Side-chain changes in a minibinder against a Polyangium JAB domain-containing protein

The target is a JAB domain-containing protein from Polyangium, and the sequence shown may be one domain of it.

Target sequence: MTCSADVAAWAHPRLGHLAHEEMHIIALSGQNEFRGARMIARGGLHALAVRTSDILRAALELAASGFVLVHNHPGGDHNPSLEDVKLTVRVQGIADLIGMPLVDHIIVTASGRFSSFVVDEWVRRATQEQ

Starting minibinder: GAEEIRKEIRKVEKKHRKVVKKQVKNIEIIENTEDDEKYEKAIKEYKENYKEYEVIVRELNRLGRMLRRVLRGEPPDD

Predicted structure:
């Protein structure tokens, strides 16, 4: 997995048509090779309760050198919500501090449209305004 | 052979589980503490243990490649 489109292609058949939100972590090697994936959260209420420690624990348990977050929007809007941005900024801050980079966060939809936090610069926009 | 490689993987996996437990504890301190000294200590310990974690991850990757080659009837890479 070397770009956002590769992640979206992996995620779309798995998540894109779900009626509920699911968030998964994709663990990557130091060469950006797929190490594994794990569901972190499922359902609307749990999407807001995603803890950074749960994400990083999963990454460490999968022997990751870096990781990607991916989730779906059942409503079809591929843009991140305010809560998606807040979560991503929080996770990236701790991930950077501890040397386990969050490589990207990808949102997929049923239509195949997706967004990438890295390509669309969502985290940079949020952090540079501070 | 394959069984010898599997035994080595299990040994490294034990080390992996131990370092992950340490790292999770440090992450929980980093996220939750308001004590600057505990925060800085947890960061320092995490960074020190991360060196061990990286060695373990590289070894798991190497052993995994060796096992897959042997199971295909190929010599291990090294």
């Amino acid at each position: 997995m070397t770009c956002s489109a590769d992640v979206a292609a992996w995620a779309h058949p798995r998540l894109g048509h779900l009626a509920h939100e699911e968030m998964h972590i994709i663990a990557l090697s130091g060469q950006n090779e797929f190490r594994g994936a794990r569901m972190i959260a499922r359902g609307g209420l749990h999407a807001l309760a995603v803890r950074t420690s749960d994400i990083l624990r999963a990454a460490l348990e999968l022997a990751a050198s870096g990781f990607v977050l991916v989730h779906n929007h059942p409503g079809g809007d591929h843009n991140p919500s305010l809560e998606d941005v807040k979560l991503t900024v929080r996770v990236q801050g701790i991930a950077d501090l501890i040397g386990m980079p969050l490589v990207d966060h990808i949102i997929v939809t049923a239509s195949g449209r997706f967004s990438s936090f890295v390509v669309d610069e969502w985290v940079r926009r949020a952090t540079q305004e501070q | 052979g394959a069984e010898e490689i599997r035994k080595e993987i299990r040994k490294v996996e034990k080390k992996h589980r131990k370092v992950v437990k340490k790292q999770v504890k440090n992450i929980e301190i980093i996220e939750n503490t308001e004590d600057d000294e505990k925060y800085e200590k947890a960061i320092k310990e995490y960074k020190e243990n991360y060196k061990e974690y990286e060695v373990i991850v590289r070894e798991l990757n190497r052993l995994g490649r060796m096992l897959r080659r042997v199971l295909r009837g190929e010599p291990p890479d090294d």

All structures and binding outcomes described here are computed predictions rather than laboratory measurements.

1. The first variant is I43->L. In the starting sequence, which serves as the working design, I43 lies on the binder's second helix and packs against the target's L97. The change is predicted to be tolerated. Leucine rests against the same residue, although the binder's E31 no longer packs against target I94. The two side chains are alike in size and hydrophobicity, which probably makes them interchangeable here. The working design keeps I43.

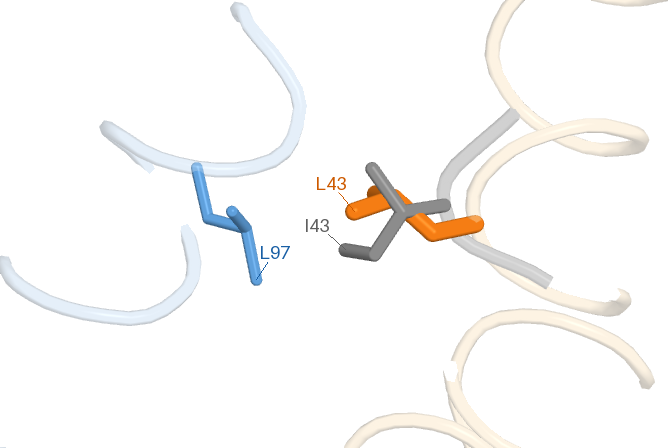
The I43->L change beside target L97, with the old side chain in gray, the new one in orange and target residues in blue. Here and below, any dashes link polar atoms that lie close in one sampled model; the text follows the consensus of the predictions, so the two can differ.

2. Y46->F removes the hydroxyl from a tyrosine on the binder's second helix that lies against target I98. Predicted affinity is essentially unchanged, and Y46 stays. Phenylalanine keeps the contact with I98, suggesting that the ring is sufficient. Nearby, binder Y50 exchanges its hydrogen bond to the backbone of target G99 for packing against M100, while binder I27 and Y53 lose their packing against target I98 and M100, respectively.

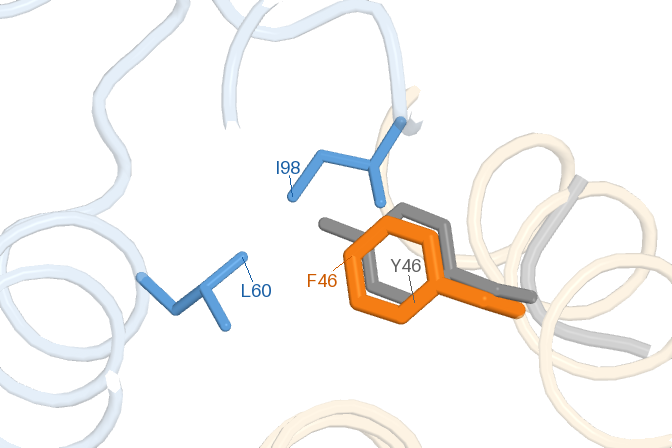
The Y46->F change with target L60 and I98.

3. Y53->K puts a flexible, positively charged side chain on the binder's second helix. The tyrosine it replaces packs against target L60, A63 and M100 and forms a hydrogen bond with the backbone of A64. This variant is a far poorer predicted binder and is set aside. No reliable bound arrangement emerges, so its contacts cannot be described. A plausible explanation is that lysine cannot replace the broad ring and brings a charge to a largely nonpolar patch.

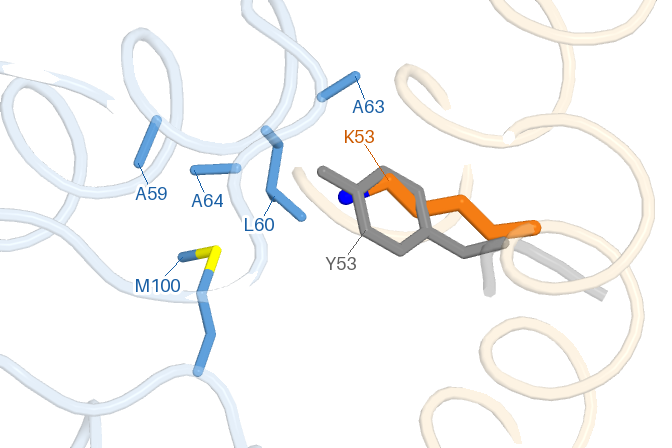
The Y53->K change near target L60, A63, A64 and M100.

4. E31->D shortens an acidic side chain on the binder's first helix. The glutamate packs against target T52 and I94 and makes hydrogen bonds to T52 and the backbone of S53. The change is expected to leave affinity about where it was, so E31 remains. Aspartate keeps the bond to S53 and gives up the T52 and I94 contacts, but it engages target R90 through a salt bridge and a backbone hydrogen bond. The new pairing may compensate for the shorter reach.

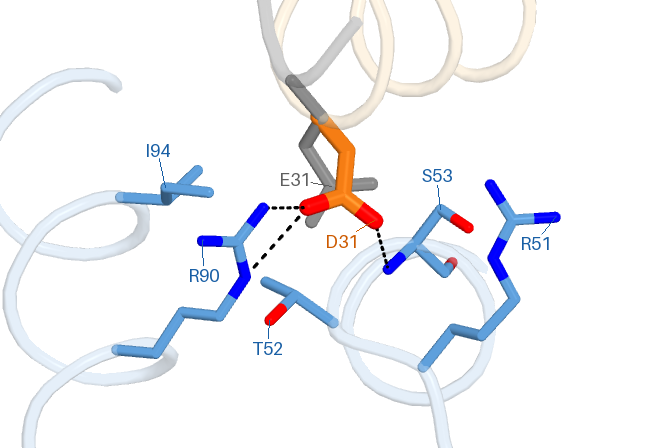
The E31->D change among target T52, S53, R90 and I94.

5. Y53->F retains the binder's ring against target L60, A63 and M100 as a possible contact, while removing the hydroxyl available to the A64 backbone. Predicted affinity falls, and the working design keeps tyrosine. Phenylalanine still packs against L60 and A63, but the A64 hydrogen bond and the M100 contact are gone, as is the packing of binder E31 against target I94. The hydroxyl probably both contributes a bond and helps to seat the ring.

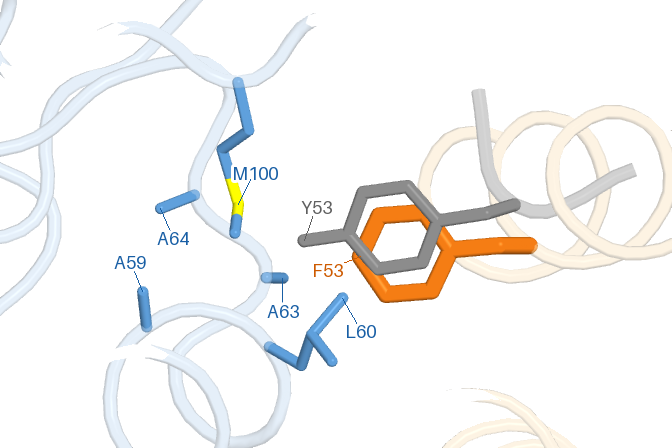
The Y53->F change with target L60, A63, A64 and M100.

6. Y53->T substitutes a short, hydroxyl-bearing residue for the binder tyrosine that spans target L60, A63, A64 and M100. The change is predicted to be severely damaging and is not adopted. Threonine makes no consistent contact with the target. Binder H16 and Y50 also lose their hydrogen bonds to the backbones of target L60 and G99, and binder I27 no longer packs against target S53. A hydroxyl seems to be of little use without the ring that carries it to the target.

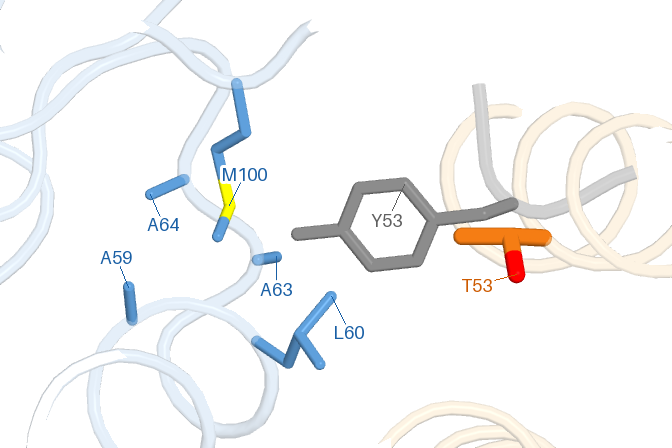
The Y53->T change opposite target L60, A63, A64 and M100.

7. I43->V trims one carbon from the binder side chain that meets target L97. The variant is neither a better nor a poorer predicted binder, and isoleucine is retained. Valine only grazes L97. Taken with the leucine variant, this suggests that close packing at position 43 contributes little.

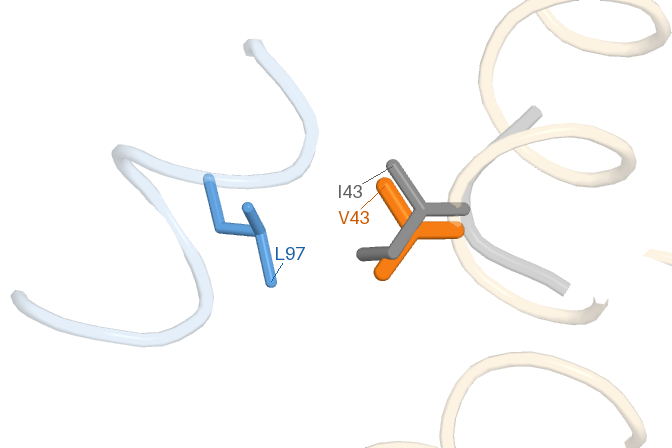
The I43->V change beside target L97.

8. N61->D introduces a negative charge on the binder's second helix, where asparagine forms a hydrogen bond with R35 on a target strand. The change is predicted to be neutral, leaving N61 in place. Aspartate makes a salt bridge with R35, and binder Y50 gains packing against target M100. The charge pair may gain little over the hydrogen bond because charged groups pay more to shed their surrounding water.

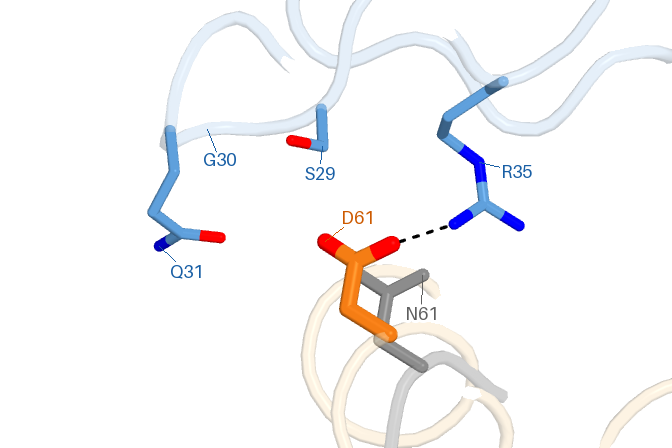
The N61->D change with target Q31 and R35.

9. V20->A reduces the size of a residue on the binder's first helix that packs against target L60. This is expected to reduce affinity, so valine stays. Alanine scarcely reaches L60. Binder Q23 now packs against that leucine, while binder E31 loses its packing against target I94. The likely cost is poorer hydrophobic coverage of L60, which the glutamine does not make good.

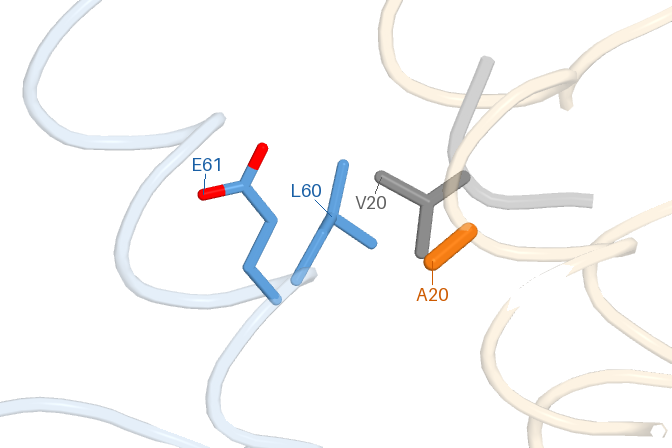
The V20->A change facing target L60 and E61.

10. E31->R reverses the charge of the binder glutamate that contacts target T52, S53 and I94. The result is a poorer predicted binder, which is not carried forward. Arginine still forms a hydrogen bond with T52 and packs against S53 and I94, but the bond to the S53 backbone is lost. A carboxylate can accept a hydrogen bond from a backbone amide, whereas arginine cannot, and the nearby target R90 may also disfavor a positive charge.

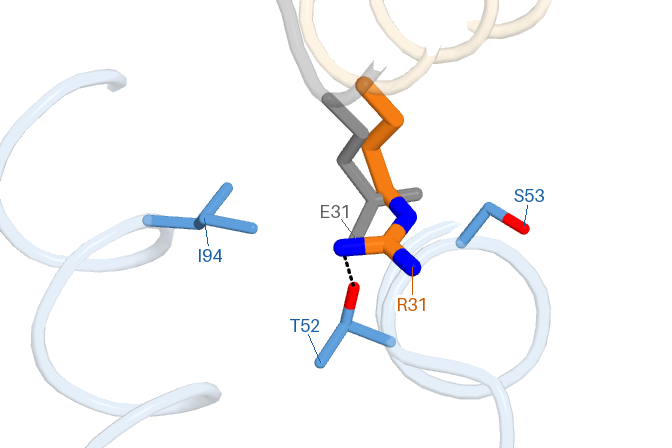
The E31->R change with target T52, S53 and I94.

11. Y53->V places a small, branched hydrophobic residue where the binder's tyrosine covers target L60, A63 and M100 and bonds to A64. Predicted affinity falls sharply, and the variant is dropped. Valine has no lasting contact with the target, and binder Y50 loses its hydrogen bond to the backbone of target G99. Hydrophobicity alone is apparently insufficient when the side chain is too short to reach the patch.

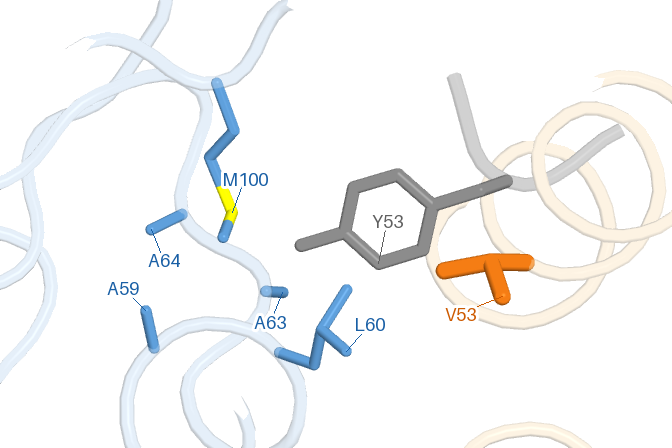
The Y53->V change opposite target L60, A63, A64 and M100.

12. Y39->H puts a smaller, more polar ring on the binder's second helix, where tyrosine only brushes target L97. The change is predicted to be tolerated, and the working design keeps Y39. Histidine is similarly marginal to L97, which probably explains the indifference. The hydrogen bond from binder Y50 to target G99 disappears, again without evident cost.

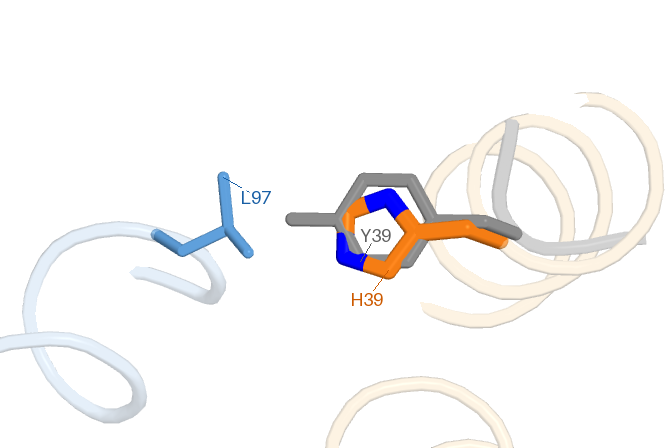
The Y39->H change near target L97.

13. V24->I adds a carbon to a residue on the binder's first helix that lies against target R57. Predicted affinity holds steady, and V24 remains. Isoleucine packs against the same arginine and finds no new partner. There appears to be room for the extra carbon but little for it to gain.

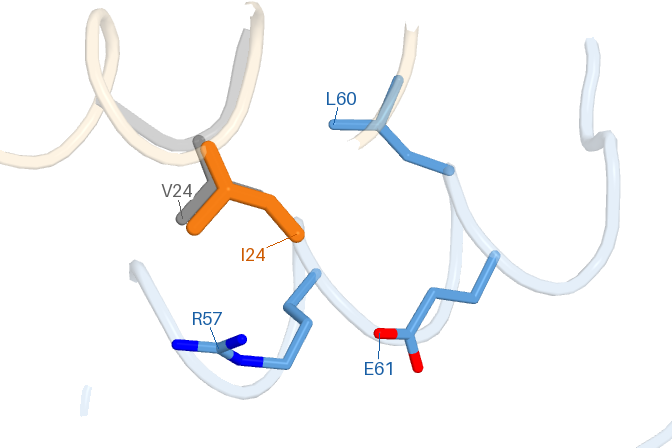
The V24->I change with target R57, L60 and E61.

14. E31->K replaces the binder's acid next to target T52, S53 and I94 with a flexible base. The change is predicted to be damaging and is not kept. Lysine retains a hydrogen bond to T52 but loses the packing and the bond to the S53 backbone. Both basic residues fare worse than glutamate, and aspartate does not, which points to a preference for negative charge at this site.

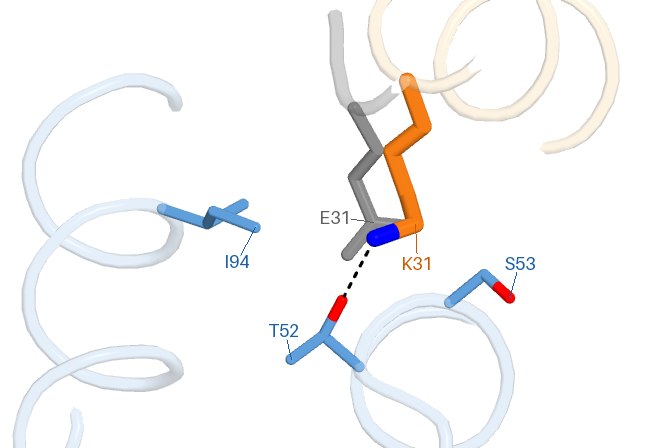
The E31->K change with target T52, S53 and I94.

15. E28->R reverses a charge on the binder's first helix, where glutamate forms a salt bridge with target R57. The variant is a better predicted binder and becomes the working design. The salt bridge is gone, and R28 sits close to the like-charged R57. Binder E31 shifts its hydrogen bonding from the side chain of target T52 to that of S53, and binder Y50 loses its bond to target G99. These contacts do not explain the gain, although they suggest that the salt bridge is dispensable.

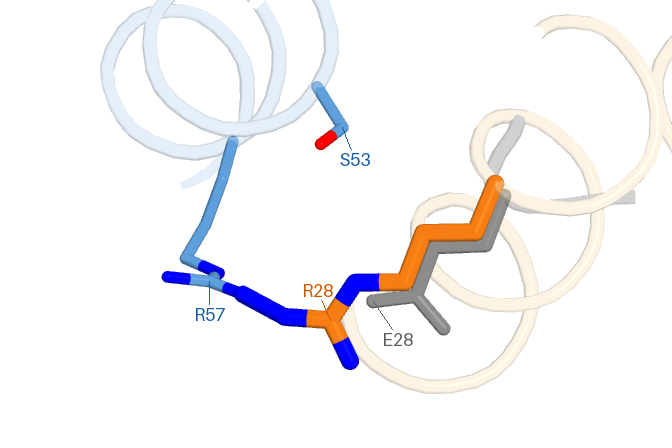
The E28->R change beside target S53 and R57.

16. Y39->Q, made on the design that now carries R28, removes the binder ring that lightly touches target L97. No appreciable effect on affinity is expected, and Y39 is retained. Glutamine makes no persistent contact with the target. Together with the histidine variant, this suggests that position 39 is peripheral to the interface.

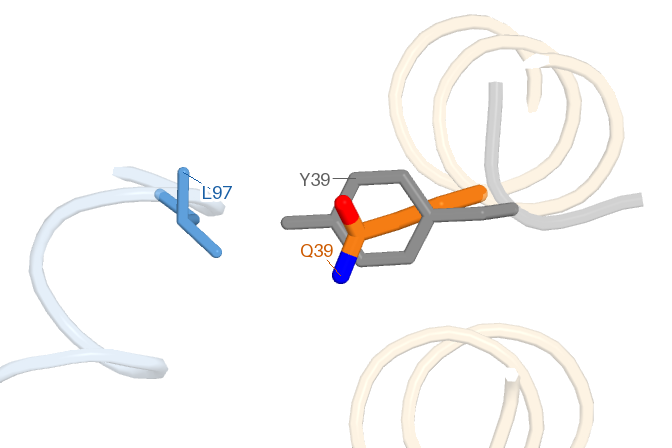
The Y39->Q change near target L97.

17. E31->W introduces a bulky aromatic residue. In the working design, the binder's glutamate packs against target T52 and I94 and makes hydrogen bonds to the backbones of T52 and S53 and the side chain of S53. The change is expected to reduce affinity greatly and is discarded. Tryptophan packs against T52, R90 and I94 but makes none of those bonds. Binder Y50 regains its bond to target G99 and packs against M100. The added packing apparently cannot substitute for the carboxylate's polar interactions.

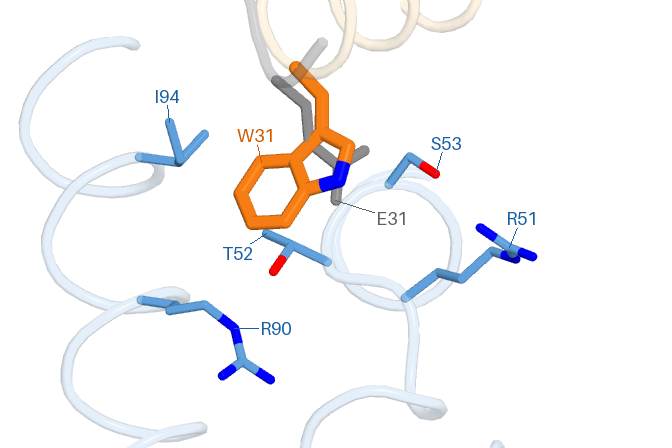
The E31->W change among target T52, S53, R90 and I94.

18. Y50->G removes an entire side chain from the binder's second helix. In the working design, this tyrosine has only glancing contacts with target A64, S65, G99 and M100. Predicted affinity rises, and G50 joins R28 in the working design. Glycine merely skims target I98, but binder Y46 gains a hydrogen bond to the backbone of target I94, and binder Q23 packs against target L60. Binder E31 recovers its bond to the T52 side chain while losing those to the T52 backbone and S53 side chain, and binder I27 loses its packing against I98. Removing a large, poorly engaged ring may let the helices settle more favorably, despite glycine's low helix propensity.

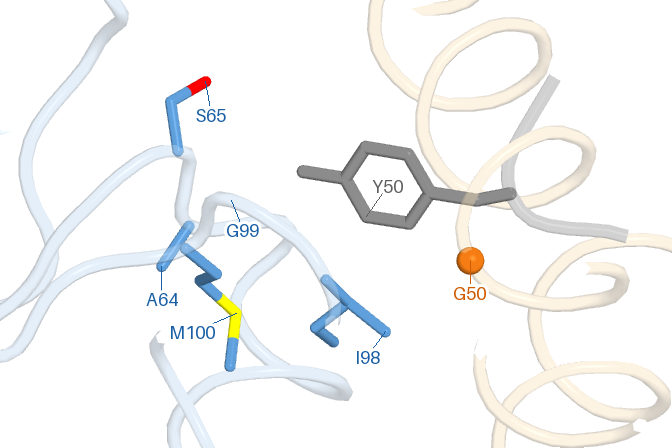
The Y50->G change with target A64, S65, I98, G99 and M100.

19. Y53->T is now made on the design carrying R28 and G50, in which the binder's tyrosine still packs against target L60, A63 and M100 and bonds to the A64 backbone. The variant is a poorer predicted binder, though by less than in the earlier background, and Y53 stays. Threonine makes only slight contact with L60, and binder V20 loses its packing against target E61. As before, the short side chain seems unable to span the patch.

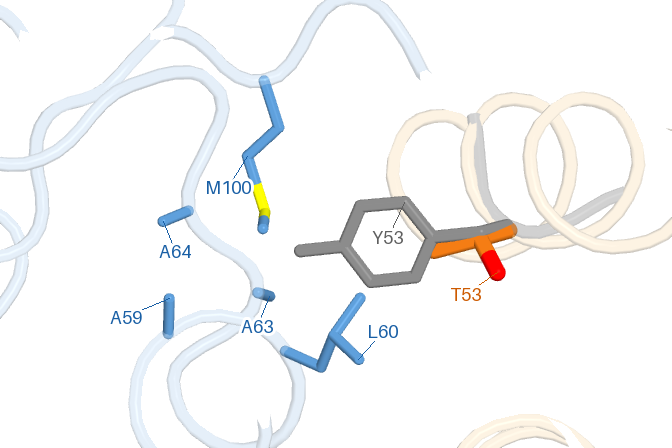
The Y53->T change in the R28 and G50 background, with target L60, A63, A64 and M100.

The best design overall carries E28->R + Y50->G. It is a better predicted binder than the starting sequence, and its interface is modelled with confidence.

Final minibinder: GAEEIRKEIRKVEKKHRKVVKKQVKNIRIIENTEDDEKYEKAIKEYKENGKEYEVIVRELNRLGRMLRRVLRGEPPDD

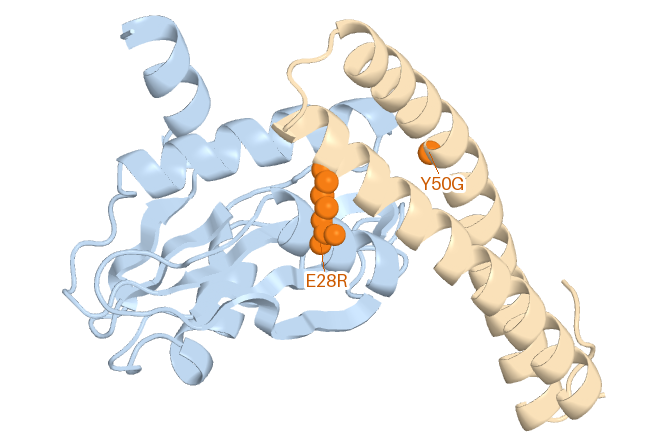
The final complex, with the target in pale blue, the binder in pale orange and the changed positions 28 and 50 as orange spheres.

Against this target, the predictions most clearly favor tyrosine at binder position 53, with its ring across target L60, A63 and M100 and its hydroxyl at the A64 backbone. Phenylalanine, lysine, threonine and valine all lower predicted affinity. At binder position 31, beside target T52, S53 and I94, they favor an acid, either glutamate or aspartate, and disfavor arginine, lysine and especially tryptophan. Binder position 20 does better with valine than alanine, probably because target L60 needs hydrophobic cover. Binder H16, Q23, I27 and V57 also contact the target in the final model, but their preferences are untested.

Other binder positions appear more permissive. The predictions accept valine or isoleucine at 24, against target R57, and asparagine or aspartate at 61, against target R35. Tyrosine and phenylalanine both serve at 46, against target I98, although that comparison precedes the G50 change and the new hydrogen bond from Y46. Positions 39 and 43, near target L97, tolerate every replacement tried.

Finally, the predictions favor glycine over a loosely engaged tyrosine at binder position 50, and arginine over glutamate at 28, the latter for reasons the contacts leave unclear. They give no reason to preserve the salt bridge to target R57 or the hydrogen bond to target G99. What they most consistently warn against is losing the tyrosine at 53 or the negative charge at 31.